Minibinder design against a pyridoxamine 5'-phosphate oxidase family protein

The target is a pyridoxamine 5'-phosphate oxidase family protein from the Patescibacteria group.

Target sequence: MAEDIKNLVVSILEKGYLMTLATSDENGVWASDVIFVHDGALGIYWLSETDTRHSKAIARNPRVAGTITTSNNKDEKNVGIQFEGNAEKIEGDILEIAVKHRAKRGKQAPSRIGEILDEGESWYRITPAKIELIYESLFGFDKRVLEVGN

Starting binder sequence: SGPSQDLVDQYLAARAVFRVYKEEYEEKGKNDPEVAAKVREQLNHALSVIDSALEDLAELEEAGELRLSEQEAEELEAGLIELRASIREFLAQ

The predicted pose of the binder on its target:
């Protein structure tokens, strides 16, 4: 059962394109859409300019929430995830993630490491601690929960 | 940075590209011709990067401008050749 829930979550991460990221700063709650990719440990990654409101919010308070929805048309049953965790700026090698991110956007793969990050941008990661799965066709109105890192 | 480090960076990028697009093919491209075509396009690009890196390595070495130890240069060349062969083998399937 836990393996089945994880497989469904992975399928949503594979199909999804945008994550809605919720952040908090001194002016309140903010929501922003970012193009994301995932890794094998359910880490979720995105690229943003460091001077955006959501990037500044993360620098002060890493607590975030997010949603990824793949049911985007009026006749589709609901499919998506909701999660919480801590976001962080990445200070290391992120080459494979950058390639995946370009691939998802349909961009040409980088020819060298220097192409993965433009001036004023940073890579960010969240590893959700808890993921709530919405899969209406399988579970109706009941959410399923995946505890990450257990 | 410099031309010798650029070669190392190109190798690392091509290796990452192969790993990512091999997985993309395995997960999606077997059943989606558009994805398969994109995978092939990007891996052919990686092959061109590798070929250029091998040519530049030879040119820098001949000019006495290679800023890698002999062992590092041998490992880079072997890595590029092995990666090229792996990509070619994958594309031939």
């Amino acid at each position: 059962m836990a393996e089945d829930i994880k497989n469904l979550v992975v399928s949503i991460l594979e199909k999804g394109y945008l994550m809605t990221l919720a952040t908090s700063d001194e002016n309140g709650v903010w929501a922003s859409d970012v193009i994301f990719v995932h890794d094998g440990a359910l880490g979720i990654y995105w690229l943003s300019e460091t001077d955006t409101r959501h990037s500044k919010a993360i620098a002060r308070n890493p607590r975030v929430a997010g949603t990824i929805t793949t049911s985007n048309n009026k006749d589709e049953k609901n499919v998506g995830i909701q999660f919480e965790g801590n976001a962080e700026k990445i200070e290391g090698d992120i080459l494979e993630i950058a390639v995946k991110h370009r691939a998802k956007r349909g961009k040409q793969a980088p020819s060298r490491i220097g192409e993965i990050l433009d001036e004023g941008e940073s890579w960010y990661r969240i590893t959700p601690a808890k993921i709530e799965l919405i899969y209406e066709s399988l579970f109706g109105f009941d959410k399923r929960v995946l505890e990450v890192g257990n | 940075s410099g031309p010798s480090q650029d070669l190392v960076d190109q190798y690392l990028a091509a290796r990452a590209v192969f790993r990512v697009y091999k997985e993309e093919y395995e997960e999606k491209g077997k059943n989606d011709p558009e994805v398969a075509a994109k995978v092939r396009e990007q891996l052919n690009h990686a092959l061109s990067v590798i070929d250029s890196a091998l040519e530049d390595l030879a040119e820098l070495e001949e000019a006495g401008e290679l800023r890698l130890s002999e062992q590092e240069a041998e490992e880079l060349e072997a890595g590029l050749i092995e990666l090229r062969a792996s990509i070619r083998e994958f594309l031939a399937q």

All structures and binding effects described here are predicted by computation, and none has been measured.

The first round makes the replacement Y21V in the starting binder, and the predicted interaction with the target is greatly weakened. In the parent, meaning the best design so far, Y21 on helix 1 rests against target V99 and A103. With valine there, no reliable binding arrangement emerges. A likely reason is that the short, branched side chain cannot cover the hydrophobic surface that the aromatic ring reaches.

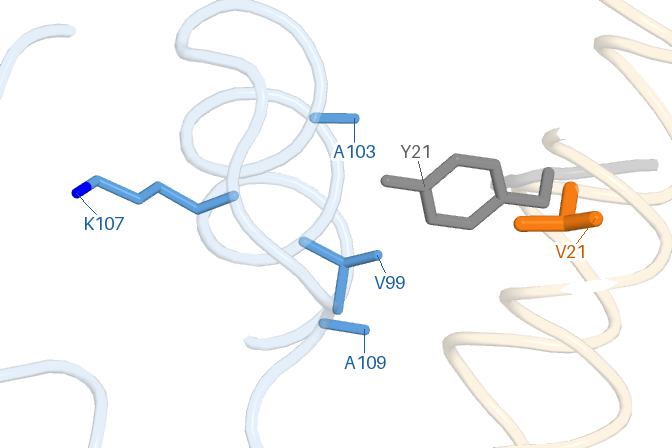
Y21V with target V99, A103, K107 and A109, showing the old side chain in gray, the new one in orange and target residues in blue. These views use one predicted model apiece and draw its polar contacts as dashes; the text follows the consensus of the predictions, so the two can differ.

The next round evaluates V17I, and the result is predicted to bind about as tightly as the parent. Both side chains sit on helix 1 against target V99 and A109, so the extra carbon finds no new partner. Binder H45 gains a hydrogen bond to the target's A109 backbone, while binder D6, L12 and A13 lose contacts around target R112 and I113. These shifts may offset each other, and V17 stays.

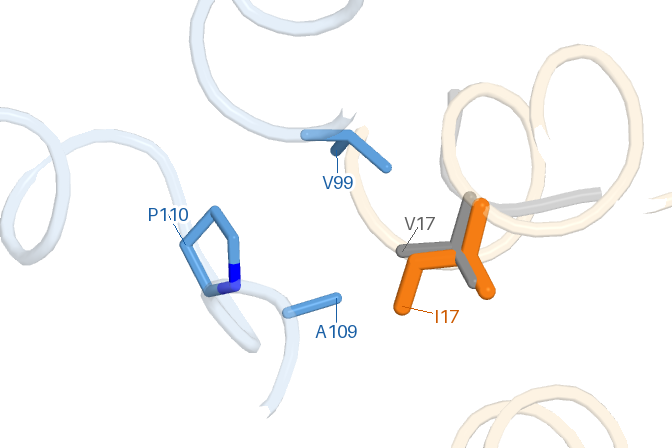
V17I with target V99, A109 and P110.

The binder with R19L+K38H should bind less avidly than the parent. R19 on helix 1 lies against target E96 and forms a salt bridge with it, whereas leucine has no charge and only grazes it. Binder A16 also loses contact with E96. On helix 2, K38 has no lasting partner, and histidine only brushes target G106 and K107. The lost salt bridge is a plausible cause, but the two replacements are not tested apart. Neither is kept.

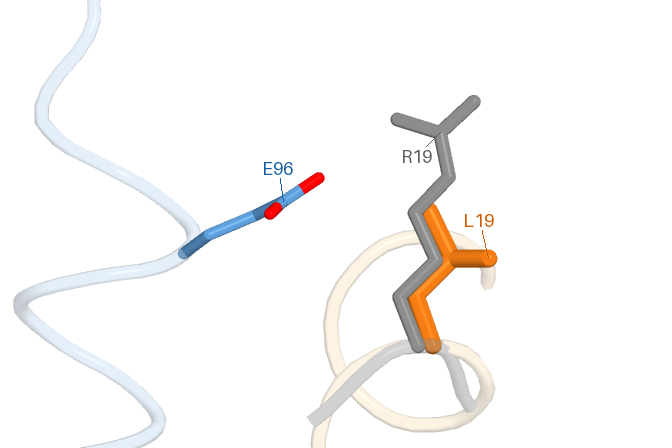
R19L with target E96.

Judged against the parent, A16R confers greatly diminished predicted binding. A16 on helix 1 fits against target L95 and E96, and the arginine variant yields no dependable model of the complex. Although E96 offers an opposite charge, there is probably too little room between the helices for so long a side chain.

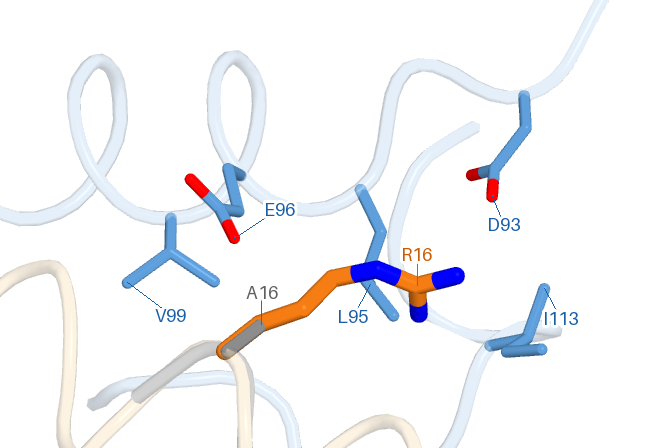
A16R, laid onto the parent's pose, with target D93, L95, E96, V99 and I113.

For Q42E, the predicted consequence for complex formation is essentially no difference. Q42 on helix 2 lies against Q108 in the target's loop and hydrogen bonds to the backbone of A109. Glutamate has nearly the same shape and keeps both interactions, though binder Y21 loses contact with target V99. The negative charge seems tolerated without adding anything, and Q42 stays.

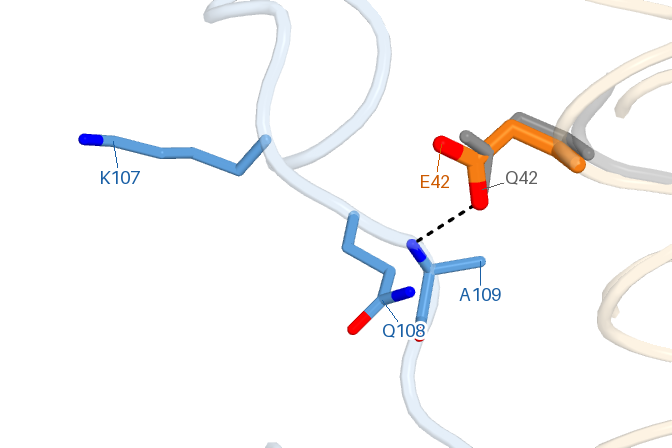
Q42E with target K107, Q108 and A109.

With Q10R, predicted affinity improves over the parent. Q10 on helix 1 only skims target S111 and R112, while the longer arginine settles against R112. This brings two positive charges close together, which is usually unfavorable. Arginines can, however, lie alongside each other, and the added packing may outweigh the repulsion, perhaps helped by binder D6, which forms a salt bridge with R112. The Q10R design becomes the parent.

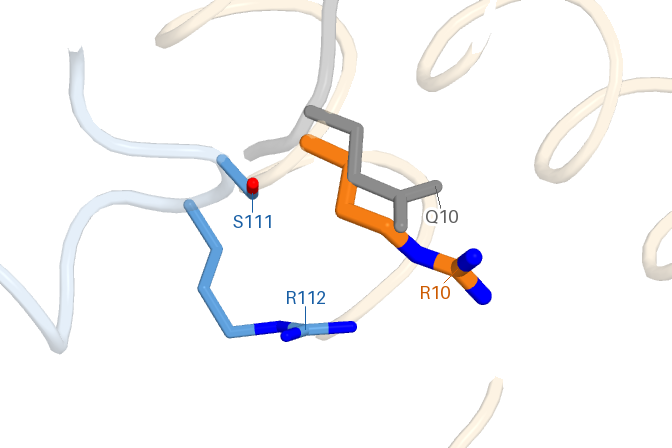
Q10R with target S111 and R112.

In the R10H variant, the modelled interaction with the target is weakened. Histidine eases the like-charge pairing, touches both target S111 and R112, and hydrogen bonds to the S111 backbone. Binder A13 also gains contact with S111. Elsewhere, however, binder D6 loses its salt bridge to R112, Q42 loses contact with target Q108, and H45 loses a hydrogen bond to S111. The local gains may come at the expense of the wider fit along the loop. R10 is kept.

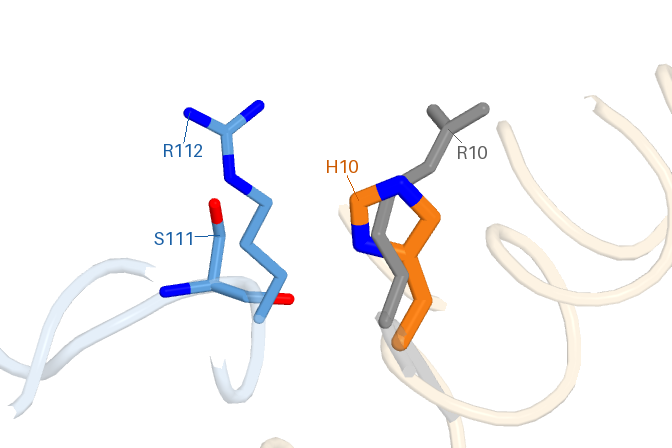
R10H with target S111 and R112.

E75D is evaluated next, and the resulting binder is predicted to be about as tight as the parent. Position 75 lies on helix 3, where neither acidic side chain makes lasting contact with the target. Shortening a residue away from the interface while keeping its charge would be expected to matter little. The parent is unchanged.

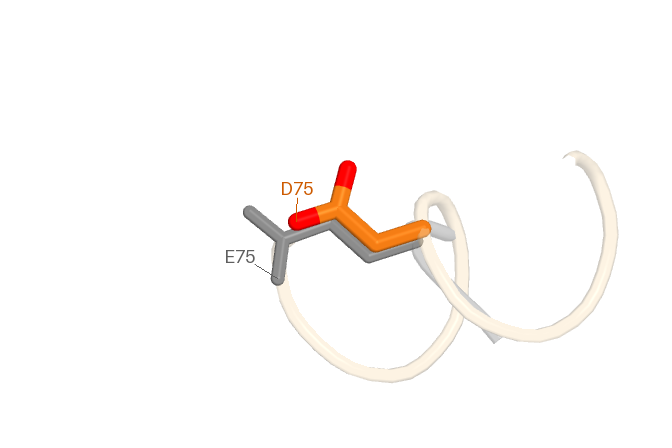
E75D, with no target residue close enough to be drawn.

The binder with K28T should bind about as avidly as the parent. K28, toward the end of helix 1, only grazes target E14, and the shorter, uncharged threonine has no steady partner. Such a marginal contact apparently contributes little, and the replacement is not adopted.

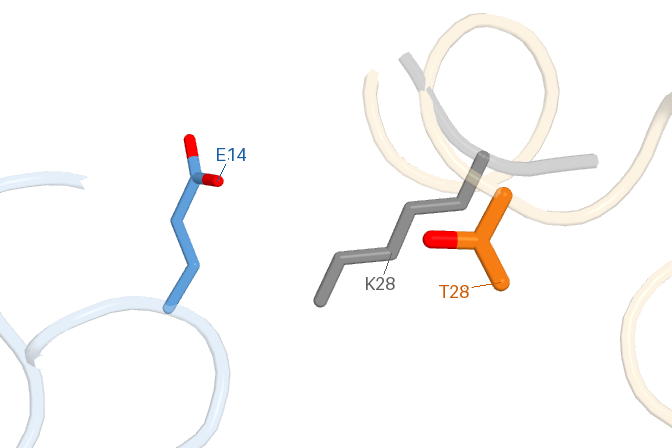
K28T with target E14.

Relative to the parent, V17T+E24W confers improved predicted binding. Both positions are on helix 1. Threonine, similar to valine in shape but more polar, keeps the contact with target A109 and gives up the one with V99. E24 has no steady partner, and tryptophan only brushes target A103. Meanwhile, binder A13 gains contact with target S111, and H45 gains a hydrogen bond to the A109 backbone.

The direct contacts do not explain the gain well. The binder may sit better against the loop, but neither replacement can be credited alone. Both are carried forward, together with Q10R, in the new parent.

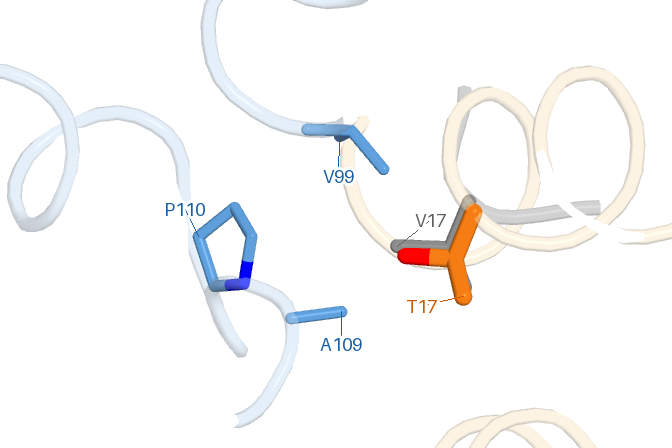
V17T with target V99, A109 and P110.

A13I makes essentially no difference to predicted complex formation. A13 on helix 1 touches target S111 and R112. The larger isoleucine keeps R112 and reaches L95, P110 and I113 in place of S111, while its binder neighbor L12 loses contact with I113. The site accommodates a bigger hydrophobic group, but the new packing may partly just replace what was there. A13 stays.

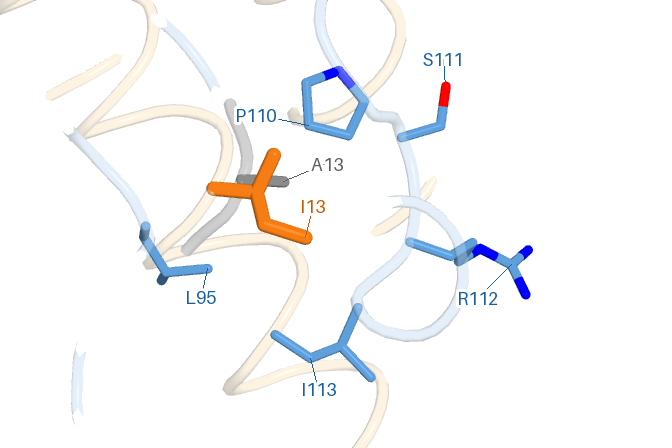
A13I with target L95, P110, S111, R112 and I113.

With R10G, predicted affinity falls below the parent's. Glycine has no side chain to lay against target R112 and is left only skimming S111. Removing the like charge evidently does not make up for this, which fits the idea that arginine's packing is useful. Glycine also tends to destabilize helices, a possible further cost in helix 1. R10 is retained.

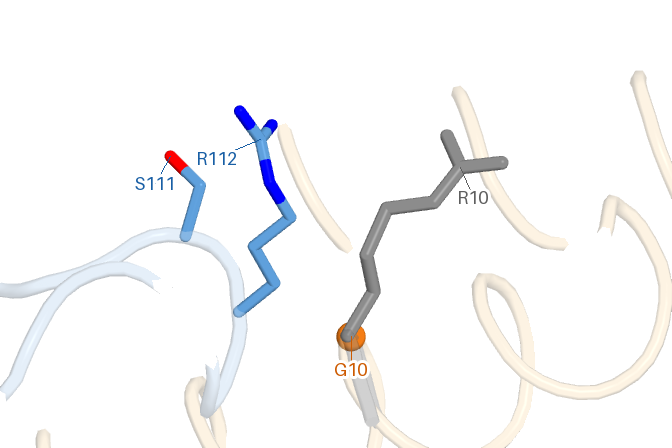
R10G with target S111 and R112.

In the A16V+Y21F variant, the predicted interaction is weakened. Both helix 1 positions keep their target partners, L95 and E96 for valine, and V99 and A103 for phenylalanine. Around them, binder R19 no longer packs against target E96, V20 loses target K100, and E23 comes near the like-charged E96.

Binder Q42 gains a hydrogen bond to the target's K107 backbone, and binder E27 moves away from the like-charged target E14, but these changes apparently do not compensate. Extra bulk at 16 may shift the helix, or the tyrosine hydroxyl may matter, and this round cannot separate the two. Neither replacement is kept.

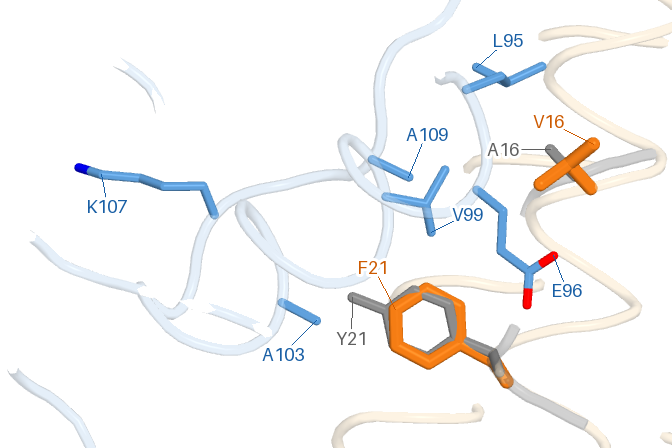
A16V+Y21F with target L95, E96, V99, A103, K107 and A109.

The next round evaluates Q42K, which gives a much looser predicted binder than the parent. The contact with target Q108 and the hydrogen bond to the A109 backbone both disappear. Lysine has no steady partner, and the binder adopts a different pose. Glutamine and glutamate can both accept a hydrogen bond through their side chains, while lysine cannot, and its charge may also be unwelcome near target K107. Q42 stays.

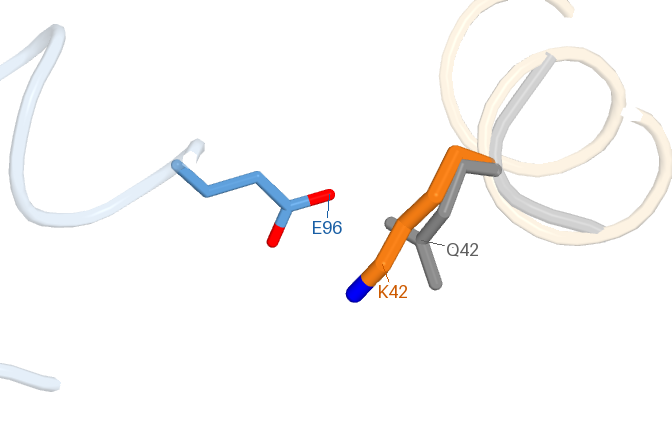
Q42K with target E96, the parent binder being laid onto the variant's pose.

The binder with K28T, now made in the parent carrying V17T+E24W, should bind about as avidly as that parent. Here K28 forms a salt bridge with target E14, which threonine gives up without finding another contact. As before, the pairing seems dispensable, possibly because it is exposed to water at the edge of the interface. K28 remains.

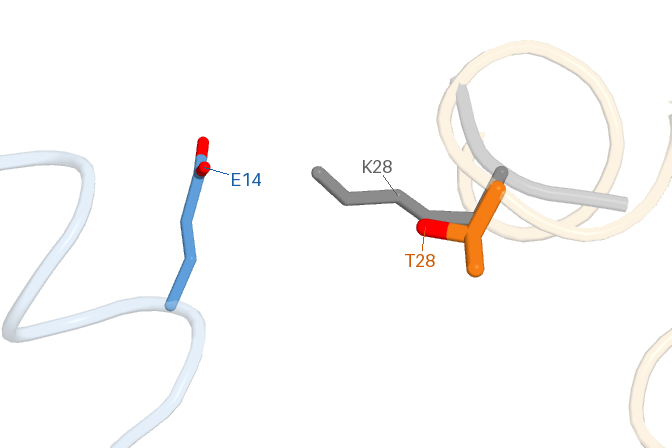
K28T with target E14.

The best design overall is Q10R+V17T+E24W. It is predicted to bind far better than the starting binder, and its interface is modelled with confidence.

Final binder sequence: SGPSQDLVDRYLAARATFRVYKEWYEEKGKNDPEVAAKVREQLNHALSVIDSALEDLAELEEAGELRLSEQEAEELEAGLIELRASIREFLAQ

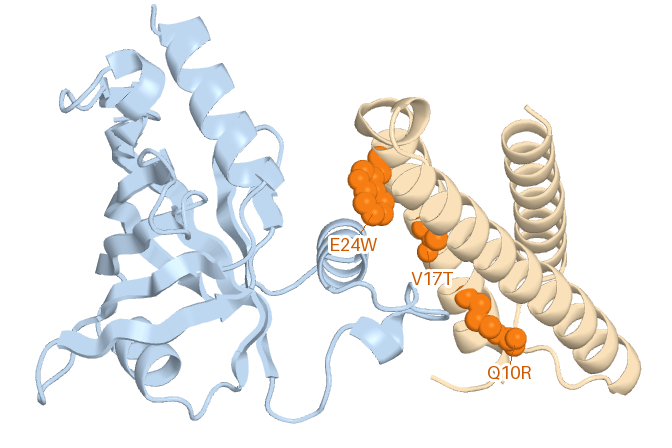
The whole final complex, with the target in pale blue, the binder in pale orange and the side chains that differ from the start as orange spheres.

The predictions favor a binder whose helix 1 lies along the target's L95 to A103 helix and extends to R112 and I113, while helix 2 holds the intervening loop. On helix 1, they favor a small residue at 16 and a large aromatic one at 21, with alanine and tyrosine the best supported. Binder V20 and L12 add hydrophobic packing, and D6 and R19 form salt bridges with target R112 and E96. Arginine is preferred at 10 despite the like charge, and T17 and W24 are favored as a pair. On helix 2, position 42 suits glutamine or glutamate, which joins H45 in hydrogen bonding to the target's loop backbone.

The predictions argue most strongly against arginine at 16, valine at 21 and lysine at 42. They also disfavor histidine or glycine at 10, and the combinations R19L+K38H and A16V+Y21F. Isoleucine at 13 or 17, threonine at 28 and aspartate at 75 are tolerated but bring no predicted gain.